# A minibinder against the transcriptional regulator YiaG

The target was YiaG, a DNA-binding transcriptional regulator from Pseudomonadota with an XRE-type helix-turn-helix domain.

Target sequence: MLHYTSCGLQNIWLRNGYTTVKTAYGEATSIHDLDGLHKAIGLYLVNNKPRLTGAELRFLRKELDLSQSHLATMLGVSEPSIRGWENNRSKVSAPAEKILRAMYAAKVNGHRDINSLLERISQLNRDIHSVKIELEETKSGWKQAA

Starting binder: MSRRPLDPSADGRAVRLANRFPIRISYRPVYEEDENIQIFQNISERDQFVIILERGGRVEYVIVDNVRSVEEAIEVAREVLER

All structures and binding effects described here came from computation rather than measurement.

## The fourth strand and its flanking helices and loops

With the binder substitutions E60->S + E79->R, predicted binding was far weaker than for the parent, here the starting binder. E60, on the binder's fourth strand, had hydrogen-bonded to target S30, and E79, on its second helix, had rested against target T23. The mutant could not be placed reliably on the target, and either substitution could have been responsible.

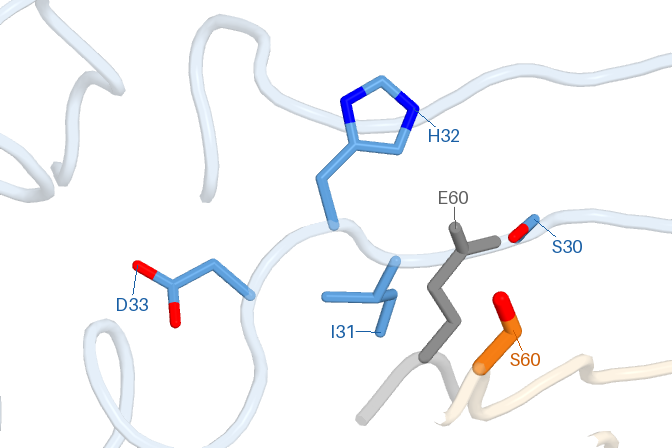
E60->S near target S30, I31, H32 and D33, with the old side chain gray, the new one orange and target residues blue. The close-ups each come from a single predicted structure, whose polar contacts are dashed; the text counts only contacts that most of the models share.

Y27->T + E75->F left predicted binding essentially unchanged. Binder Y27, on the first strand, had only grazed target S6, and threonine made no lasting contact. On the second helix, phenylalanine lay against target Y25 as glutamate had, so pairing aromatic rings brought no evident benefit.

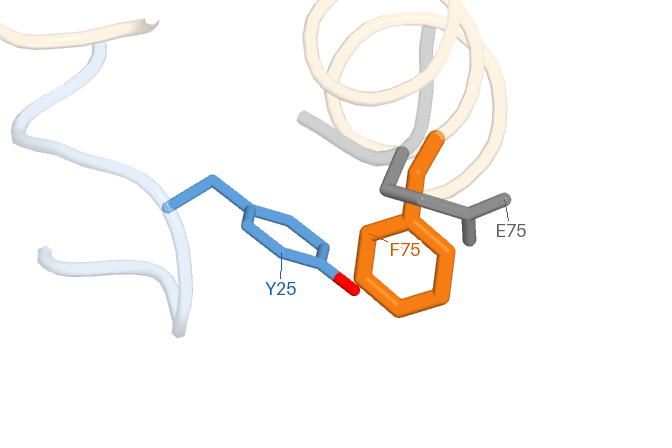
E75->F beside target Y25.

For P22->Y + E75->Y, predicted affinity held steady. Binder P22, in the loop after the first helix, had touched target C7 and G8. Tyrosine kept these, reached target R58, F59 and K62, and hydrogen-bonded to the F59 backbone, while binder Y75 stayed against target Y25. The wider contact did not translate into a predicted gain.

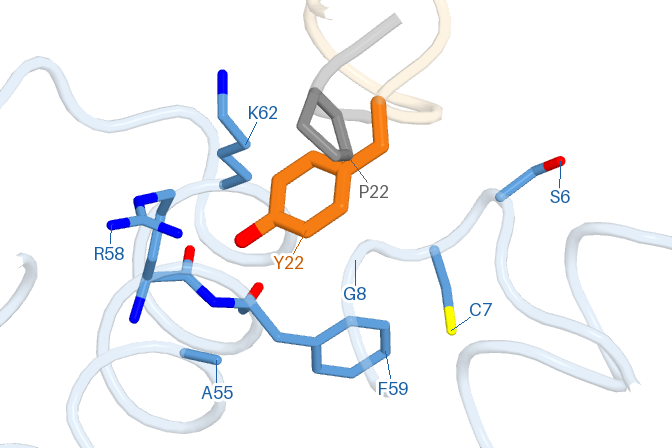
P22->Y among target S6, C7, G8, A55, R58, F59 and K62.

R58->M + V62->A was computed to be highly unfavorable. On the fourth strand, binder R58 had leaned on target D33 and binder V62 on target S30, but the mutant had no dependable bound structure. Alanine offers less surface than valine and favors strands less, a possible explanation that this pair alone could not establish.

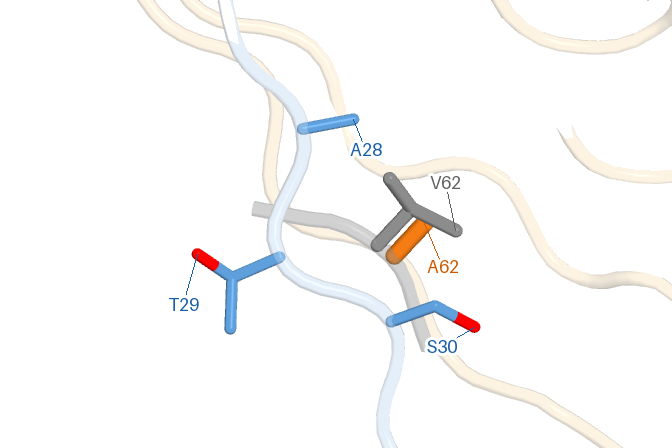
V62->A near target A28, T29 and S30.

## The first helix and neighboring contacts

After F21->W + N66->D, predicted affinity fell sharply. Binder F21, at the end of the first helix, had nestled against target L34 and H38 and made a backbone hydrogen bond to target K62. Tryptophan retained only L34, perhaps because its larger ring fitted poorly. Binder loop position 66 skimmed target Y25 before and after, though its new charge may also have mattered.

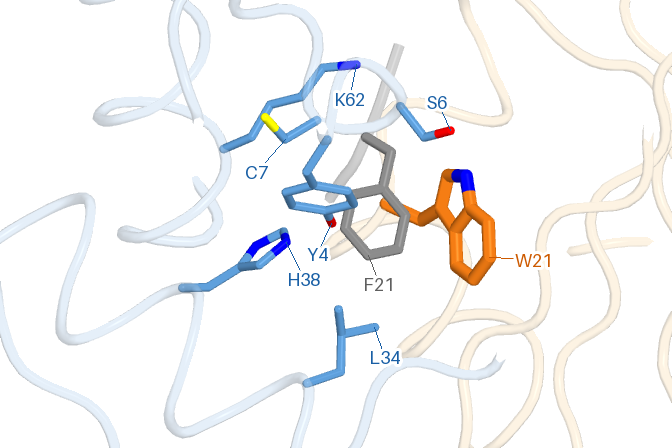
F21->W with target Y4, S6, C7, L34, H38 and K62.

With R20->V + F21->L, predicted binding was reduced. Binder R20 had formed salt bridges with target D35 and E63, which valine cannot do. Valine instead took over the contact with target L34 and H38, leaving leucine at the fringe of target S6 and K62. Lost charge pairing and the rearrangement were both plausible costs.

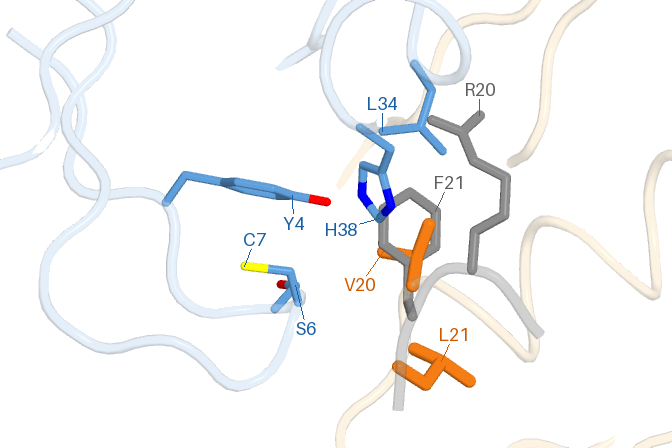
R20->V + F21->L near target Y4, S6, C7, L34 and H38, with the old binder overlaid on the new pose.

N19->A + F21->I made no real difference to predicted binding. Binder position 19, in the first helix, remained marginal to target K62. Isoleucine gave up the phenylalanine's contacts and settled against target S6, showing that a ring at binder position 21 was not indispensable.

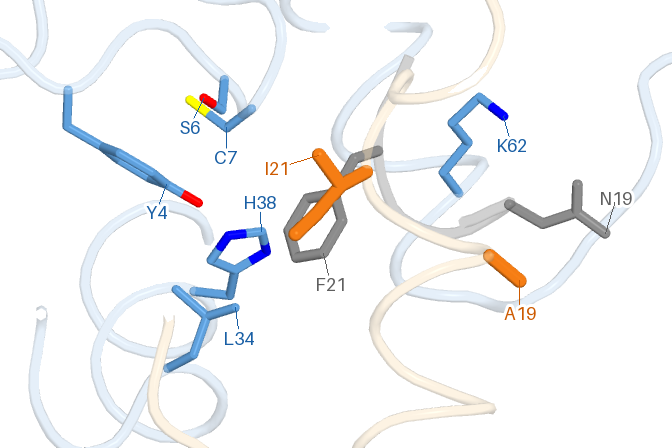
N19->A + F21->I with target Y4, S6, C7, L34, H38 and K62.

For R20->E + R83->K, predicted binding was weaker. The charge reversal replaced binder R20's salt bridges with a glutamate close to the likewise negative target E63. Lysine at the binder's C-terminus touched target V21 just as arginine had, making position 20 the likelier cause.

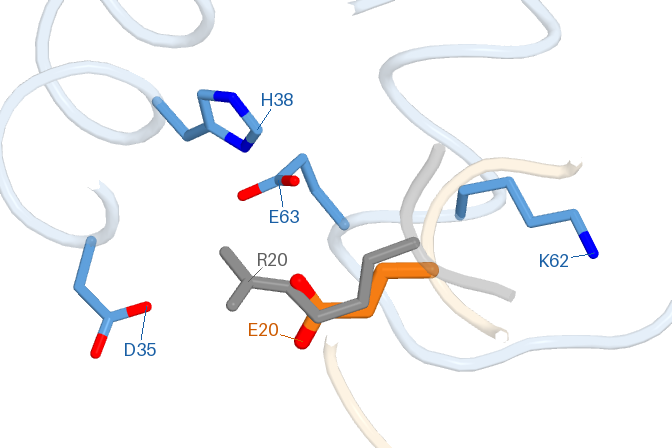
R20->E facing target D35, H38, K62 and E63.

With P22->E + I63->L, predicted affinity stayed about level. The binder's new loop glutamate kept target G8, let go of C7, and formed salt bridges with target R58 and K62. Such exposed pairs may barely repay the cost of shedding water. Binder L63 preserved the fourth strand's backbone hydrogen bonding with target T29.

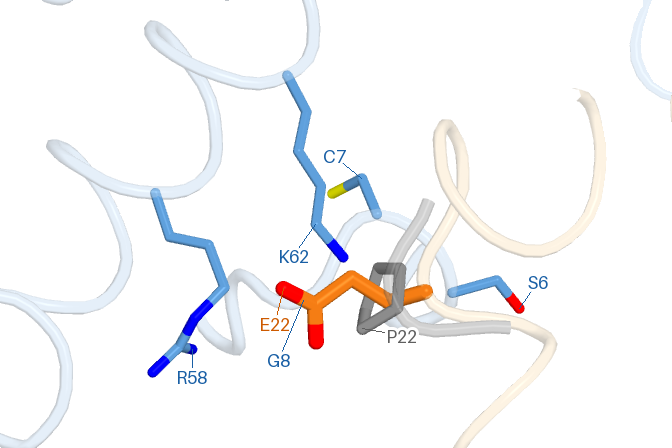
P22->E near target S6, C7, G8, R58 and K62.

F21->W + E72->R was computed to be strongly unfavorable. No trustworthy complex emerged, so the fate of binder F21's contacts with target L34 and H38, and of second-helix E72's with target Y25, was unknown. Tryptophan had again accompanied a large predicted loss, though never on its own.

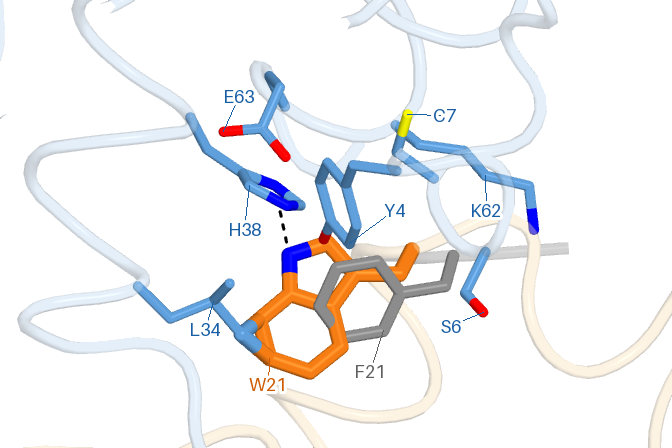
F21->W with target Y4, S6, C7, L34, H38, K62 and E63.

Following F21->V + R58->Q, predicted affinity fell. Valine lost the ring's hold on target L34 and H38 and scarcely reached target S6, while glutamine at binder position 58 drew back from target D33. Valine may have been too short to make the alternative contact that isoleucine had found.

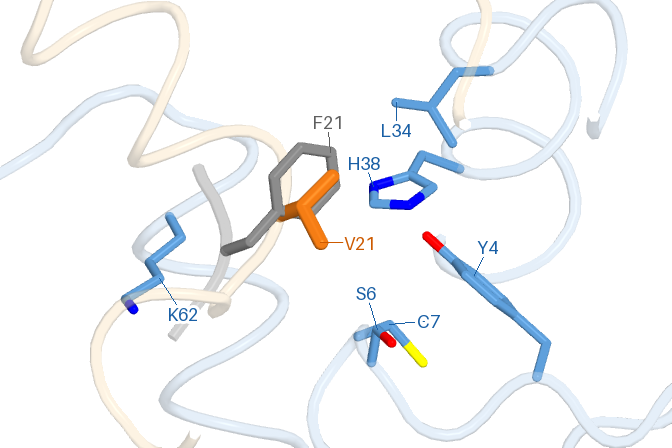
F21->V near target Y4, S6, C7, L34, H38 and K62.

## Along the paired strand and its surroundings

N19->R + I63->E left predicted binding about where it was. Binder R19 formed a salt bridge with target D65, and binder E63 added a hydrogen bond to target S6 while still pairing with the target T29 backbone. Nearby contacts were traded: binder F21 gained target D35, for example, while binder Y61 lost target Y4. Gains and losses may have canceled.

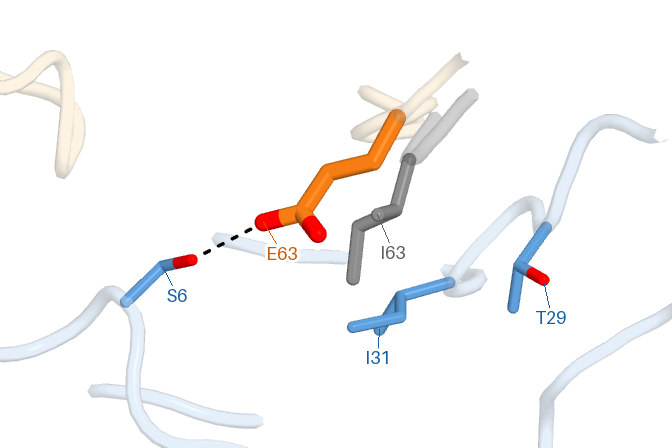
I63->E beside target S6, T29 and I31.

With N66->H + E72->R, predicted binding was reduced. Binder position 66 still only brushed target Y25, and R72 lay against that ring as E72 had. The contacts did not explain the decline, although both mutants carrying R72 had lost predicted affinity.

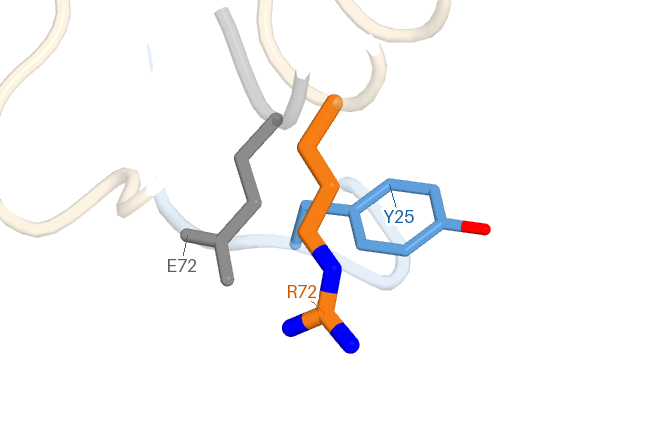
E72->R beside target Y25.

For F21->Y + V62->L, predicted binding was effectively unchanged. Tyrosine rested on target K62 instead of L34 and H38, and leucine maintained the contact with target S30. Binder V59 and E60 lost their hydrogen bonds to the target, but new packing, including binder I63 on target Y4 and binder V64 on target A28, may have compensated.

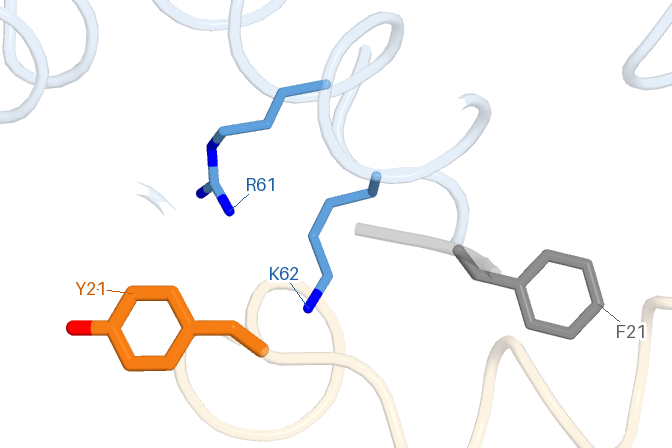
F21->Y near target R61 and K62, with the old binder overlaid on the new pose.

With Y61->L + D65->E, predicted affinity rose, and this mutant became the parent. Binder Y61, midway along the fourth strand, had packed against target Y4, S6, I31 and L34 and hydrogen-bonded to S6. Leucine kept only Y4, L34 and the backbone pairing with I31. Farther along, binder E65 lightly touched target G26 and E27, where aspartate had grazed Y25 and E27, and binder I25 gained target R58. A compact hydrophobic side chain may have suited this largely nonpolar patch, but neither substitution was tested alone.

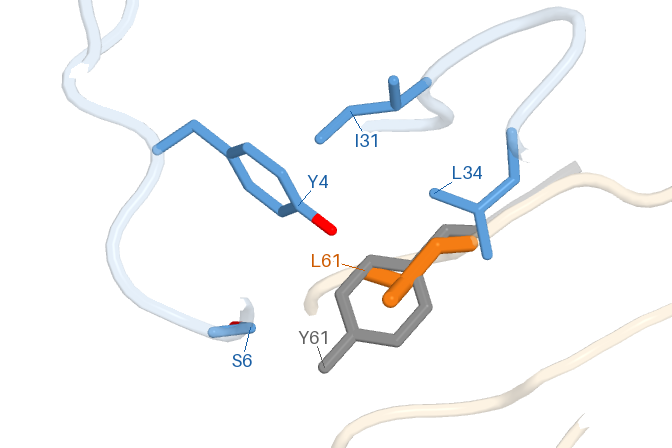
Y61->L among target Y4, S6, I31 and L34.

On this new parent, R58->M + I63->L left predicted affinity much the same. Methionine packed against target D33, which arginine now hardly reached, and leucine kept the backbone pairing with target T29. Tolerance of methionine here pointed toward V62->A as the earlier liability, although the parents differed.

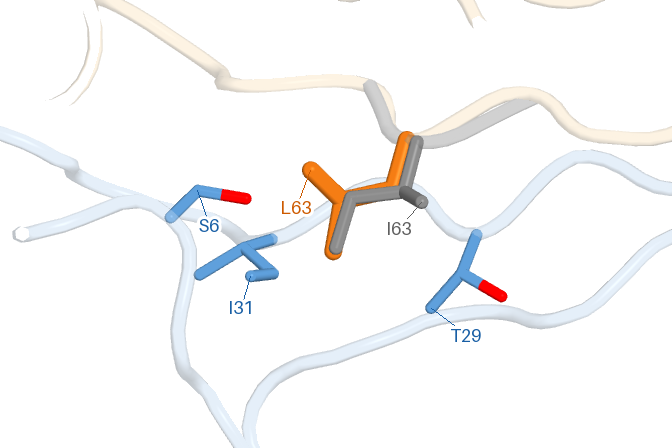
I63->L beside target S6, T29 and I31.

## Where the first helix and loop meet the strand

R20->H + V59->M had no appreciable effect on predicted binding. Histidine exchanged the salt bridge with target D35 for contact with target D65. Binder M59 kept valine's packing and backbone bonding with target L34 and added backbone bonding with target D33. Binder P22 also gained target H38 and F59, and binder I23 gained target S6, possibly offsetting the lost charge pair.

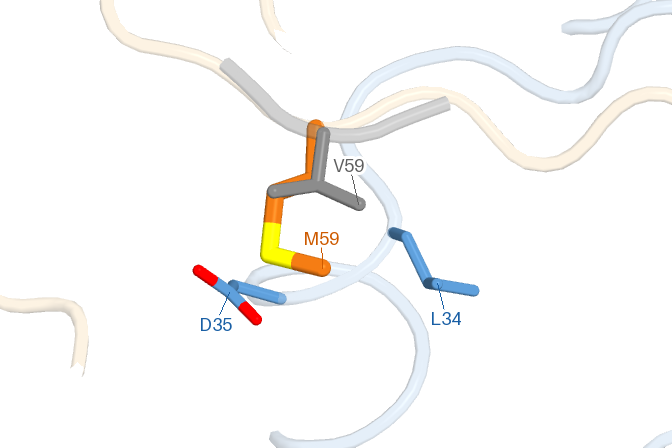
V59->M beside target L34 and D35.

With L17->R + P22->L, predicted binding was improved, and the mutant replaced the parent. Binder L17, in the first helix, had just reached target D35, and arginine found no stable partner. Binder position 22 traded packing on target C7 for a backbone hydrogen bond to target K62. Binder I23 gained backbone pairing with target S6 and contact with G8, and binder F21 gained target D35, while binder I25 lost target R58. Removing proline's constraint may have let the loop settle differently, but the tyrosine and glutamate mutants had shown no gain on the earlier parent, so leucine itself or R17 may have mattered.

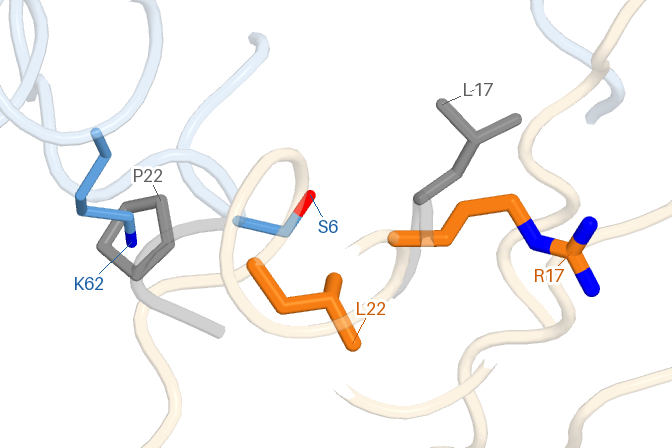
L17->R + P22->L with target S6 and K62, the old binder overlaid on the new pose.

After L61->A + V62->Y, predicted binding was much weaker. Alanine lost leucine's packing on target L34 and backbone pairing with target I31, bonding through its backbone to target S30 instead. Tyrosine spread over target A28, T29 and S30. The binder shifted, separating its F21 from target D35 and H38 and its L22 from target K62. Removing bulk at one position and adding it next door probably disturbed the strand's alignment.

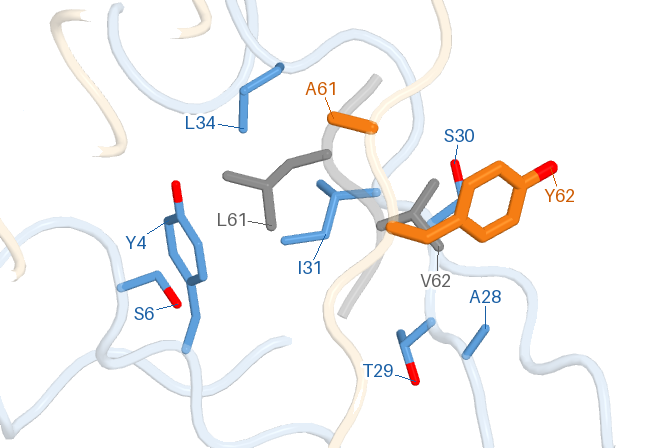
L61->A + V62->Y with target Y4, S6, A28, T29, S30, I31 and L34.

## What YiaG wants from a binder

The best design carried L17->R + P22->L + Y61->L + D65->E. Its modelled interface was confident, and its predicted binding was far stronger than the starting binder's.

Final binder: MSRRPLDPSADGRAVRRANRFLIRISYRPVYEEDENIQIFQNISERDQFVIILERGGRVELVIVENVRSVEEAIEVAREVLER

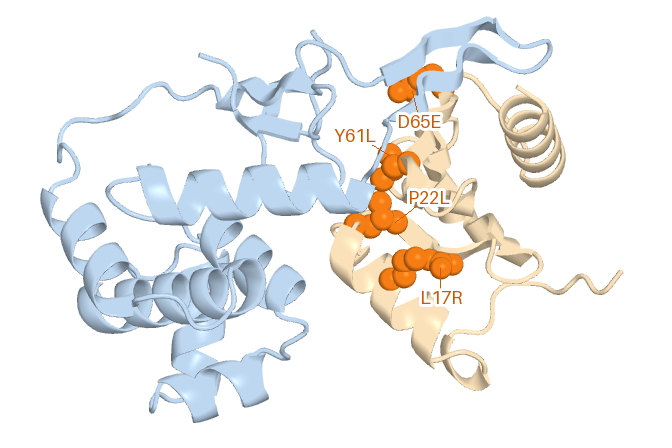
The whole final complex, with the target pale blue, the binder pale orange and side chains that differ from the start as orange spheres.

The predictions favored an interface built on backbone pairing, with binder V59, L61, I63 and E65 running alongside target residues from L34 to E27. They favored medium-sized hydrophobic side chains at binder positions 59, 61 and 62, the first two covering target L34, and retention of binder E60 beside target S30. Binder positions 58 and 63 were more permissive.

Beside the strand, they favored binder R20 facing the acidic target D35 and E63, F21 against target L34 and H38, and a loop with L22 and I23 bonding through its backbone to target K62 and S6. Histidine at binder position 20 and isoleucine or tyrosine at 21 were tolerated in the pairs tried. The binder's second helix covered target T23 and Y25, with no gain from aromatics at position 75.

Because substitutions came in pairs, the warnings remain inferences. The predictions argued against glutamate or valine at binder position 20, tryptophan, leucine or valine at 21, arginine at 72, serine at 60 combined with arginine at 79, and drastic size changes at 61 and 62.